# Side-chain replacements in a minibinder against ThiS

The target is the thiamine biosynthesis protein ThiS from Helicobacter.

Target sequence: MSGHILLNGKDYEIDEQVTILSLIKKLNITHKAMAIAVNTQVVKKPLWESYILQNGDEVEILDFVGGG

Starting binder sequence: SKEKKRIKKTILETLKEYKEFFDDLEKDLKALYKKSGGADRKEYKSQIKSIKHLKRKVKNIHDNVDFYVNRLASQGLGSEQDVRKYLLRELAAN

Predicted starting complex, target first:
């Protein structure tokens, strides 16, 4: 079952059981992601590999290069 | 007003949370920087600079908090989630 999230304010299609870690790997920003918030709550890095994104989640990614 | 006072409290608490998060991340990166060399060292230095920039943005919002209270109140955005979302967007903006 596929779904959609808001990724930095833009609609983004996700597959079933996409984790925060799998998302940022697909985006090729794993080493650049400074902070990630889901539904306004910061999710700390150790939790990224097990945090499963849900349809309708609002994801904000702050990265080191783009955070200026 | 009581609503603006509540919004202000929420902003200040959220900024404290974000500052503590960035302080911790900066500390971790500085430790990695001290043990690094070559390209890795340059990368960590750049990352530390980005965090310092974000911390300056946090301080600027703090120093101008009444402006942000009035802006949020005028838009009818008073909940904790509204404030947190607004502040995340402010930090992410160029």
């Amino acid at each position: 079952m596929s779904g959609h999230i808001l990724l930095n304010g833009k609609d983004y299609e996700i597959d079933e059981q996409v984790t925060i870690l799998s998302l940022i790997k697909k985006l090729n920003i794993t080493h650049k992601a400074m902070a990630i918030a889901v539904n306004t709550q910061v999710v700390k890095k150790p939790l990224w590999e097990s945090y499963i994104l849900q349809n309708g989640d609002e994801v904000e990614i702050l990265d080191f290069v783009g955070g200026g | 007003s009581k609503e603006k006072k509540r919004i202000k409290k929420t902003i200040l608490e959220t900024l404290k949370e974000y500052k503590e998060f960035f302080d911790d991340l900066e500390k971790d990166l500085k430790a990695l920087y001290k043990k690094s060399g070559g390209a890795d060292r340059k990368e960590y230095k750049s990352q530390i600079k980005s965090i310092k920039h974000l911390k300056r943005k946090v301080k600027n919002i703090h120093d101008n908090v009444d402006f942000y209270v009035n802006r949020l109140a005028s838009q009818g955005l008073g909940s904790e989630q509204d404030v947190r979302k607004y502040l995340l967007r402010e930090l992410a903006a160029n």

Every structure and binding effect described here is a computed prediction, and none has been measured.

## Gln47 to Phe

What happens when the binder's Gln47, in helix 2, becomes Phe? The mutant is predicted to bind far worse than the starting design. Gln47 rests against the target's Phe64, so pairing two rings might seem attractive, but the mutant cannot be placed reliably on the target. The site may suit a slender, polar side chain better. Gln47 stays.

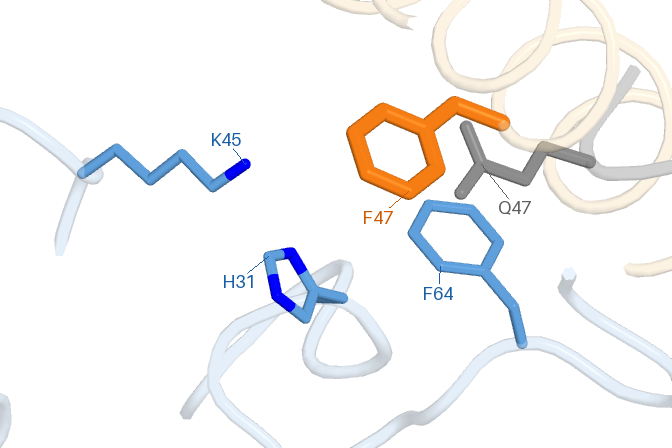
Gln47 to Phe, with the old side chain in gray, the new one in orange, and target residues His31, Lys45 and Phe64 in blue. Each close-up shows one of several predicted models, with close polar atoms joined by dashes; the discussion ignores those that don't recur across predictions.

## Leu91 to Asn

How does Leu91 to Asn, in the binder's helix 3, fare? The calculation strongly disfavors it. Leu91 only grazes the target's Leu62, yet with Asn no dependable complex emerges. So light a contact hardly explains the loss; perhaps leucine also supports the binder's own fold.

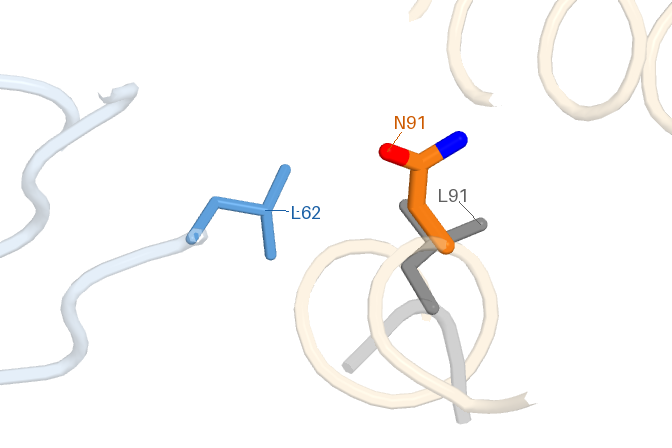
Leu91 to Asn beside the target's Leu62.

## Tyr18 to Lys

And Tyr18 to Lys, in the binder's helix 1? This mutant is far inferior by the score, so the starting design remains the current lead. Tyr18 lightly brushes the target's Thr40 and Val42, while the Lys mutant's placement is uncertain. A flexible, charged chain may be a poor substitute for a ring near nonpolar Val42.

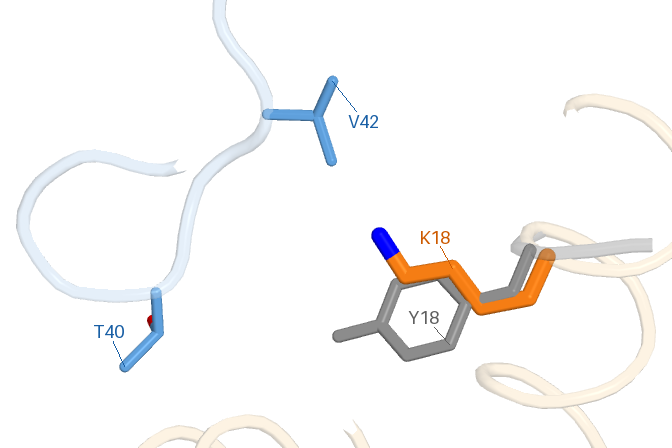
Tyr18 to Lys, laid onto the earlier design's pose, with target residues Thr40 and Val42.

## Phe21 to Tyr

What does an added hydroxyl do, with Phe21 to Tyr in the binder's helix 1? It is predicted to improve binding. Phe21 lies against the target's Ala35 and Val42. Tyr keeps those contacts, reaches the target's Lys44 and forms a hydrogen bond to the backbone of its Met34. The gain plausibly comes from satisfying a backbone polar group without giving up the ring's packing. Tyr21 is carried forward.

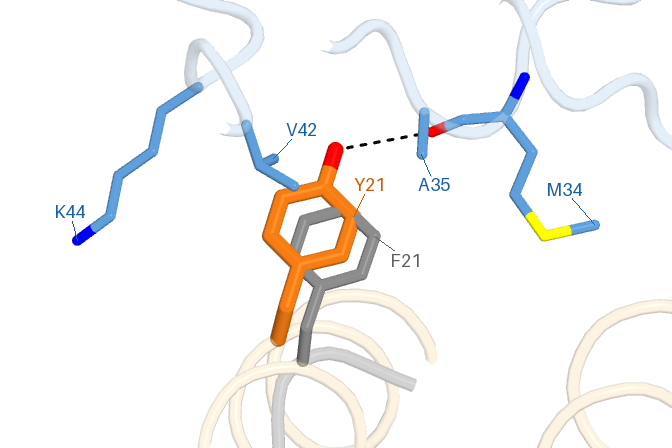
Phe21 to Tyr among target residues Met34, Ala35, Val42 and Lys44.

## Arg84 to Val

What follows from Arg84 to Val, in the binder's helix 3? The predicted effect is strongly negative. Arg84 leans on the target's Thr40 and forms hydrogen bonds to that residue's backbone and to neighboring Gln41. With Val, the binding arrangement is unresolved. Valine lacks arginine's reach and donor groups and is less suited to a helix, any of which could matter.

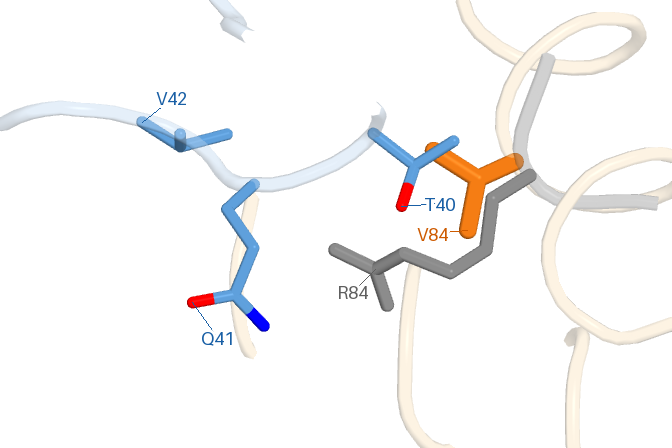
Arg84 to Val near target residues Thr40, Gln41 and Val42.

## Ile51 to Val

Which way does Ile51 to Val, in the binder's helix 2, move the prediction? The mutant is favored by the calculation and becomes the current lead. Both side chains meet the target's Met34 and Phe64, so the contacts do not explain the difference. Possibly the smaller residue lets these bulky neighbors settle more comfortably.

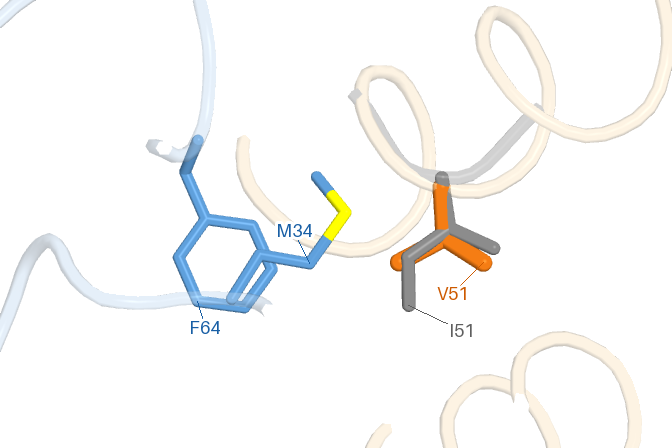
Ile51 to Val with the target's Met34 and Phe64.

## Arg84 to Pro

What if the binder's Arg84 becomes Pro? This replacement is predicted to impair binding severely. Pro still touches the target's Thr40 but loses the hydrogen bond to its backbone. Elsewhere, binder Tyr21 gains contact with target Lys44, while binder Leu25 leaves target Phe64 and binder Ser50 loses a hydrogen bond to the backbone of target Val65. Like valine, proline is short and cannot donate a side-chain hydrogen bond, and it may distort helix 3. Arg84 stays.

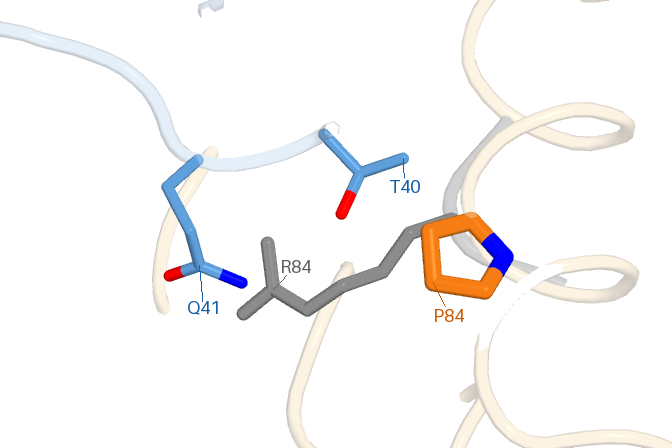
Arg84 to Pro beside the target's Thr40 and Gln41.

## Leu88 to Glu

How does a negative charge fare, with Leu88 to Glu in the binder's helix 3? Predicted binding is about the same, and the current lead stands. Leu88 contacts the target's Ala37 and Thr40, whereas Glu lies against the like-charged target Glu60. The binder's Arg89 loses its salt bridge to Glu60, and its Val51 parts from target Met34. New contacts may compensate: binder Tyr21 with target Met34 and Lys45, and binder Leu54 with target Leu62.

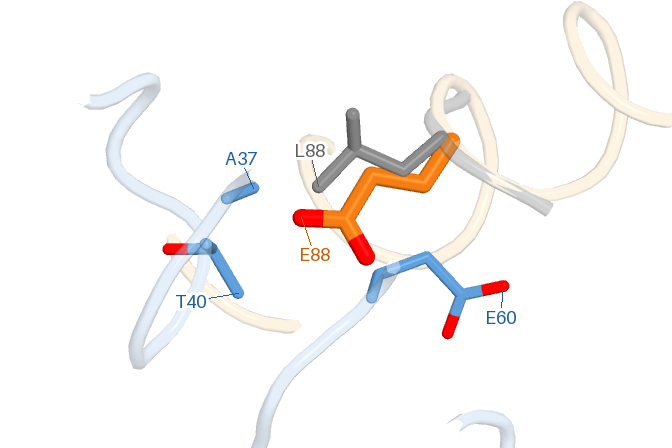
Leu88 to Glu with target residues Ala37, Thr40 and Glu60.

## Leu88 to Phe

And a ring at the same binder position, Leu88 to Phe? This mutant is superior by the score. Phe keeps the target's Ala37 and trades its Thr40 for Ala35, Val42, Glu60 and Leu62. A broad ring probably covers the small alanines and their neighbors on the target's strands more fully than Leu or Glu can. Binder Leu54 also gains target Leu62, although binder Val51 loses target Met34 and binder Arg84 loses its hydrogen bond to the Thr40 backbone. Phe88 joins the current lead.

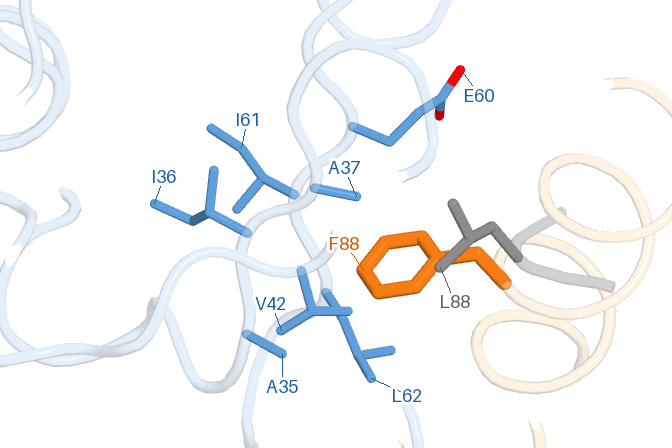
Leu88 to Phe amid target residues including Ala35, Ala37, Val42, Glu60 and Leu62.

## Ala31 to Lys

What comes of Ala31 to Lys, in the binder's helix 1? The calculation is essentially indifferent, and Ala stays. Neither residue makes lasting contact with the target, which presumably leaves the added length and charge with little to act on.

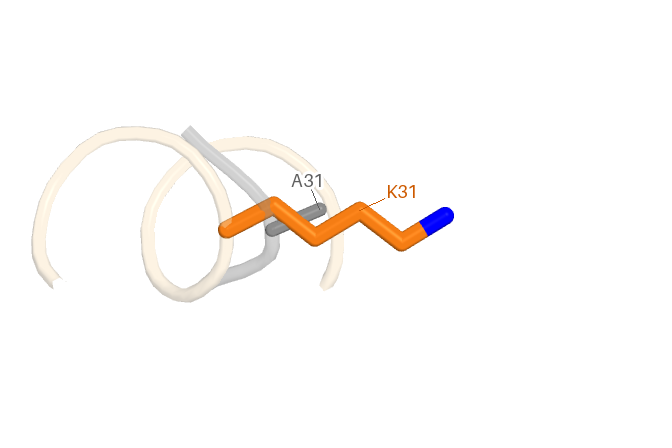
Ala31 to Lys, with no target residue near enough to be drawn.

## Tyr21 to Phe

With Val51 and Phe88 now in the binder, what does Tyr21 to Phe do? The mutant is predicted to bind worse. The ring still meets the target's Ala35 and Val42, but the hydrogen bond to its Met34 backbone disappears. Binder Val51 regains contact with Met34, evidently without making up the difference. The comparisons in both directions thus point to the value of the hydroxyl, and Tyr21 is kept.

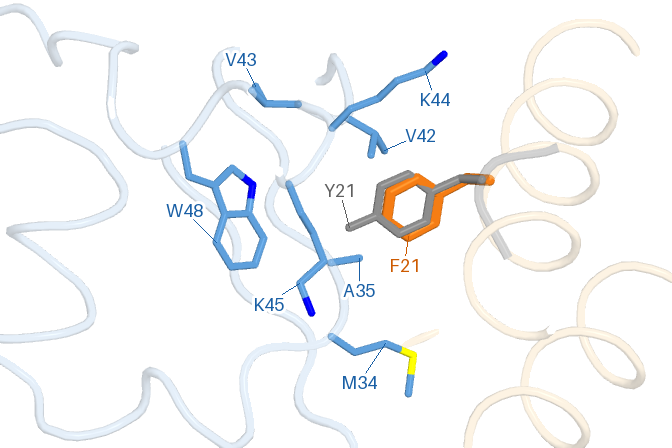
Tyr21 to Phe with target residues including Met34, Ala35, Val42 and Lys44.

## Leu29 to Met

How does one nonpolar residue compare with another in Leu29 to Met, in the binder's helix 1? The predicted effect is negative. Leu29 sits against the target's Phe64, which Met only skims. The branched leucine probably offers that ring a firmer surface than flexible methionine does, and it stays.

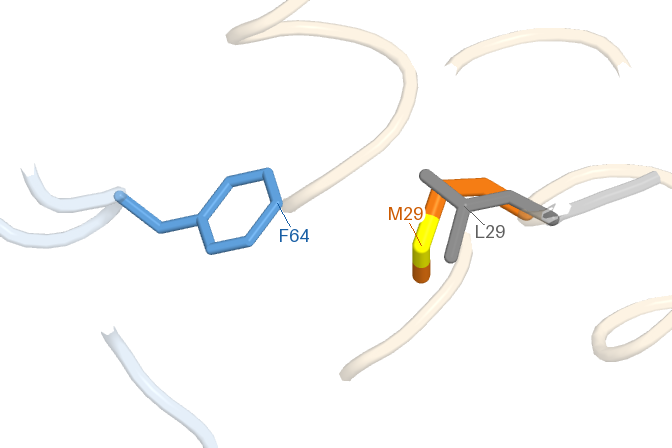
Leu29 to Met next to the target's Phe64.

## Ser50 to Trp

What about Ser50 to Trp, in the binder's helix 2? It is disfavored by the calculation. Ser50 touches the target's Phe64, and Trp reaches both Phe64 and Met34. Meanwhile, binder Leu25 shifts from Phe64 to Met34. The large ring may therefore gain its extra contact by disturbing the packing around it. Ser50 is retained.

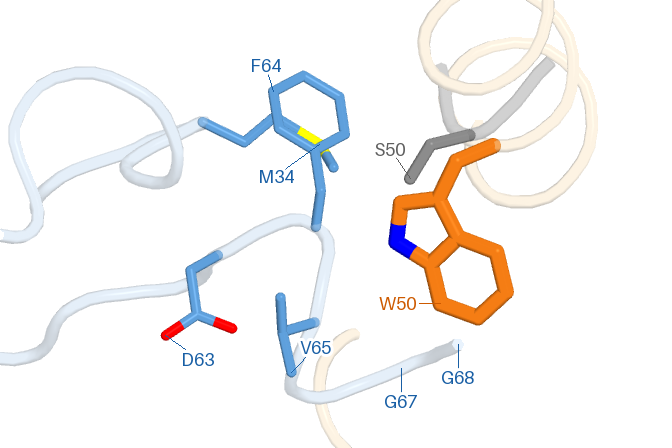
Ser50 to Trp with target residues including Met34, Phe64 and Val65.

## Gln47 to Tyr

Where does Gln47 to Tyr, in the binder's helix 2, land? It is far inferior to the current lead by the score. Both residues contact the target's Phe64 and form a hydrogen bond to the backbone of its His31. Binder Ser50 loses Phe64 while binder Leu25 gains target Met34, shifts that seem modest for so large a drop. Together with the Phe mutant, this suggests that an aromatic ring fits poorly here even when it can make the hydrogen bond.

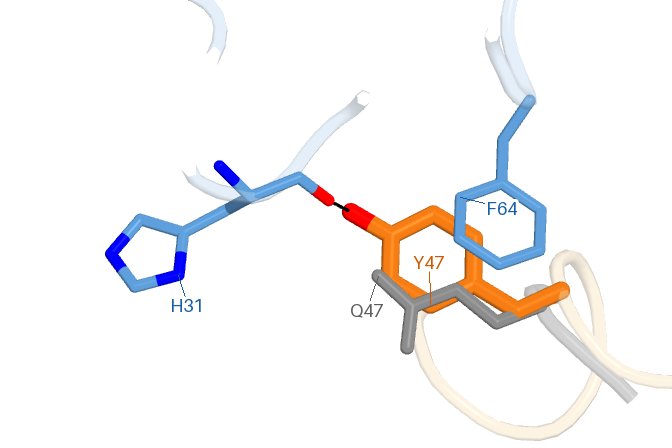
Gln47 to Tyr beside the target's His31 and Phe64.

## Lys85 to Met

What is the effect of Lys85 to Met, in the binder's helix 3? The replacement is predicted to impair binding. Lys85 lies along the target's Glu58 and forms a salt bridge with it, whereas uncharged Met turns to the target's Thr40 and Glu60. Those contacts apparently do not repay the lost charge pair, so Lys85 stays.

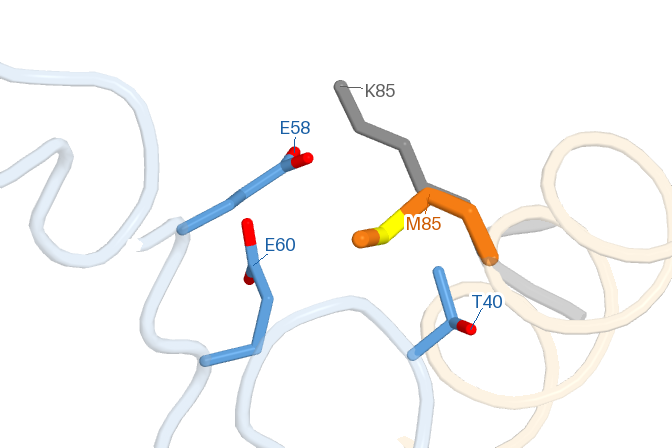
Lys85 to Met with target residues Thr40, Glu58 and Glu60.

## Glu17 to Asn

How does the binder respond to Glu17 to Asn, in helix 1? Predicted binding is roughly unchanged, and the replacement is not adopted. Glu17 has only a glancing contact with the target's Gln41, and Asn has no persistent partner. Binder Tyr21 picks up target Lys44 and Lys45, while binder Phe88 exchanges target Ala35 and Val42 for Ile61. These shifts may simply balance.

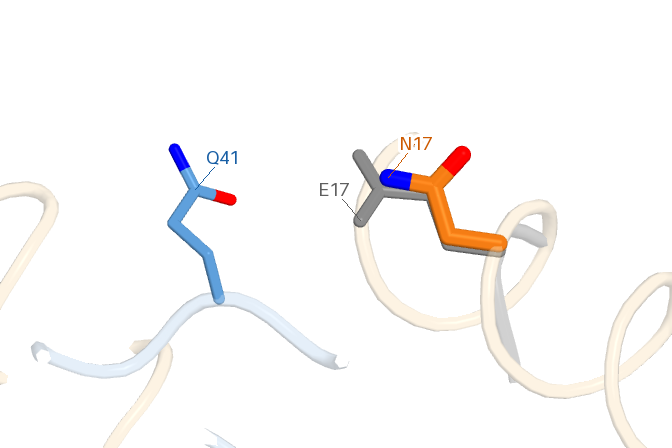
Glu17 to Asn near the target's Gln41.

## The design with Phe21 to Tyr, Ile51 to Val and Leu88 to Phe

The best design of the series carries these three replacements. It is predicted to bind far better than the starting design, and its interface is modelled with confidence.

Final binder sequence: SKEKKRIKKTILETLKEYKEYFDDLEKDLKALYKKSGGADRKEYKSQIKSVKHLKRKVKNIHDNVDFYVNRLASQGLGSEQDVRKYLFRELAAN

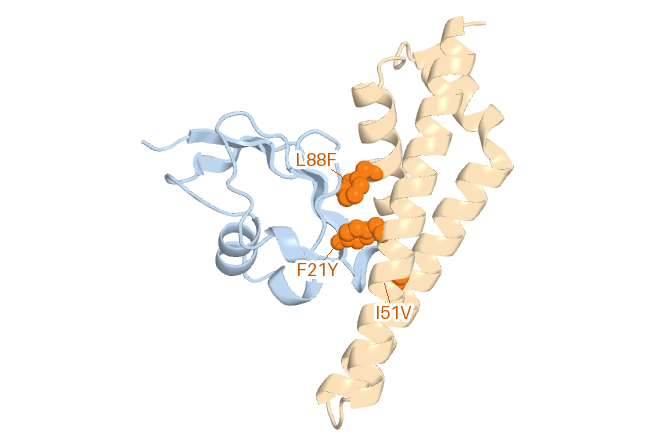
The whole final complex, with the target in pale blue, the binder in pale orange and the side chains that differ from the start as orange spheres.

So what does ThiS want from a binder? Around the target's Met34 and Phe64, the predictions favor closely fitted, mostly nonpolar packing. The binder's Phe22 and Leu54 meet Met34, while its Leu25, Leu29, Gln47, Ser50 and Val51 surround Phe64. Modest size is preferred along helix 2: Val at 51, Ser at 50 and Gln at 47, which also forms a hydrogen bond to the target's His31 backbone.

Over the target's Ala35, Ala37 and Val42, the calculation favors aromatic binder residues: Phe at 88, Tyr at 18, and Tyr at 21, whose hydroxyl can reach the Met34 backbone. Nearby it favors long, positive side chains, with binder Arg84 against target Thr40, and binder Lys85 and Arg89 paired with target Glu58 and Glu60, respectively.

Binder positions 17 and 31 tolerate the replacements tried. The predictions argue against rings at 47 or 50, Met at 29 or 85, Val or Pro at 84, Lys at 18 and Asn at 91. Those last two positions show that a residue with little target contact is not necessarily free to change.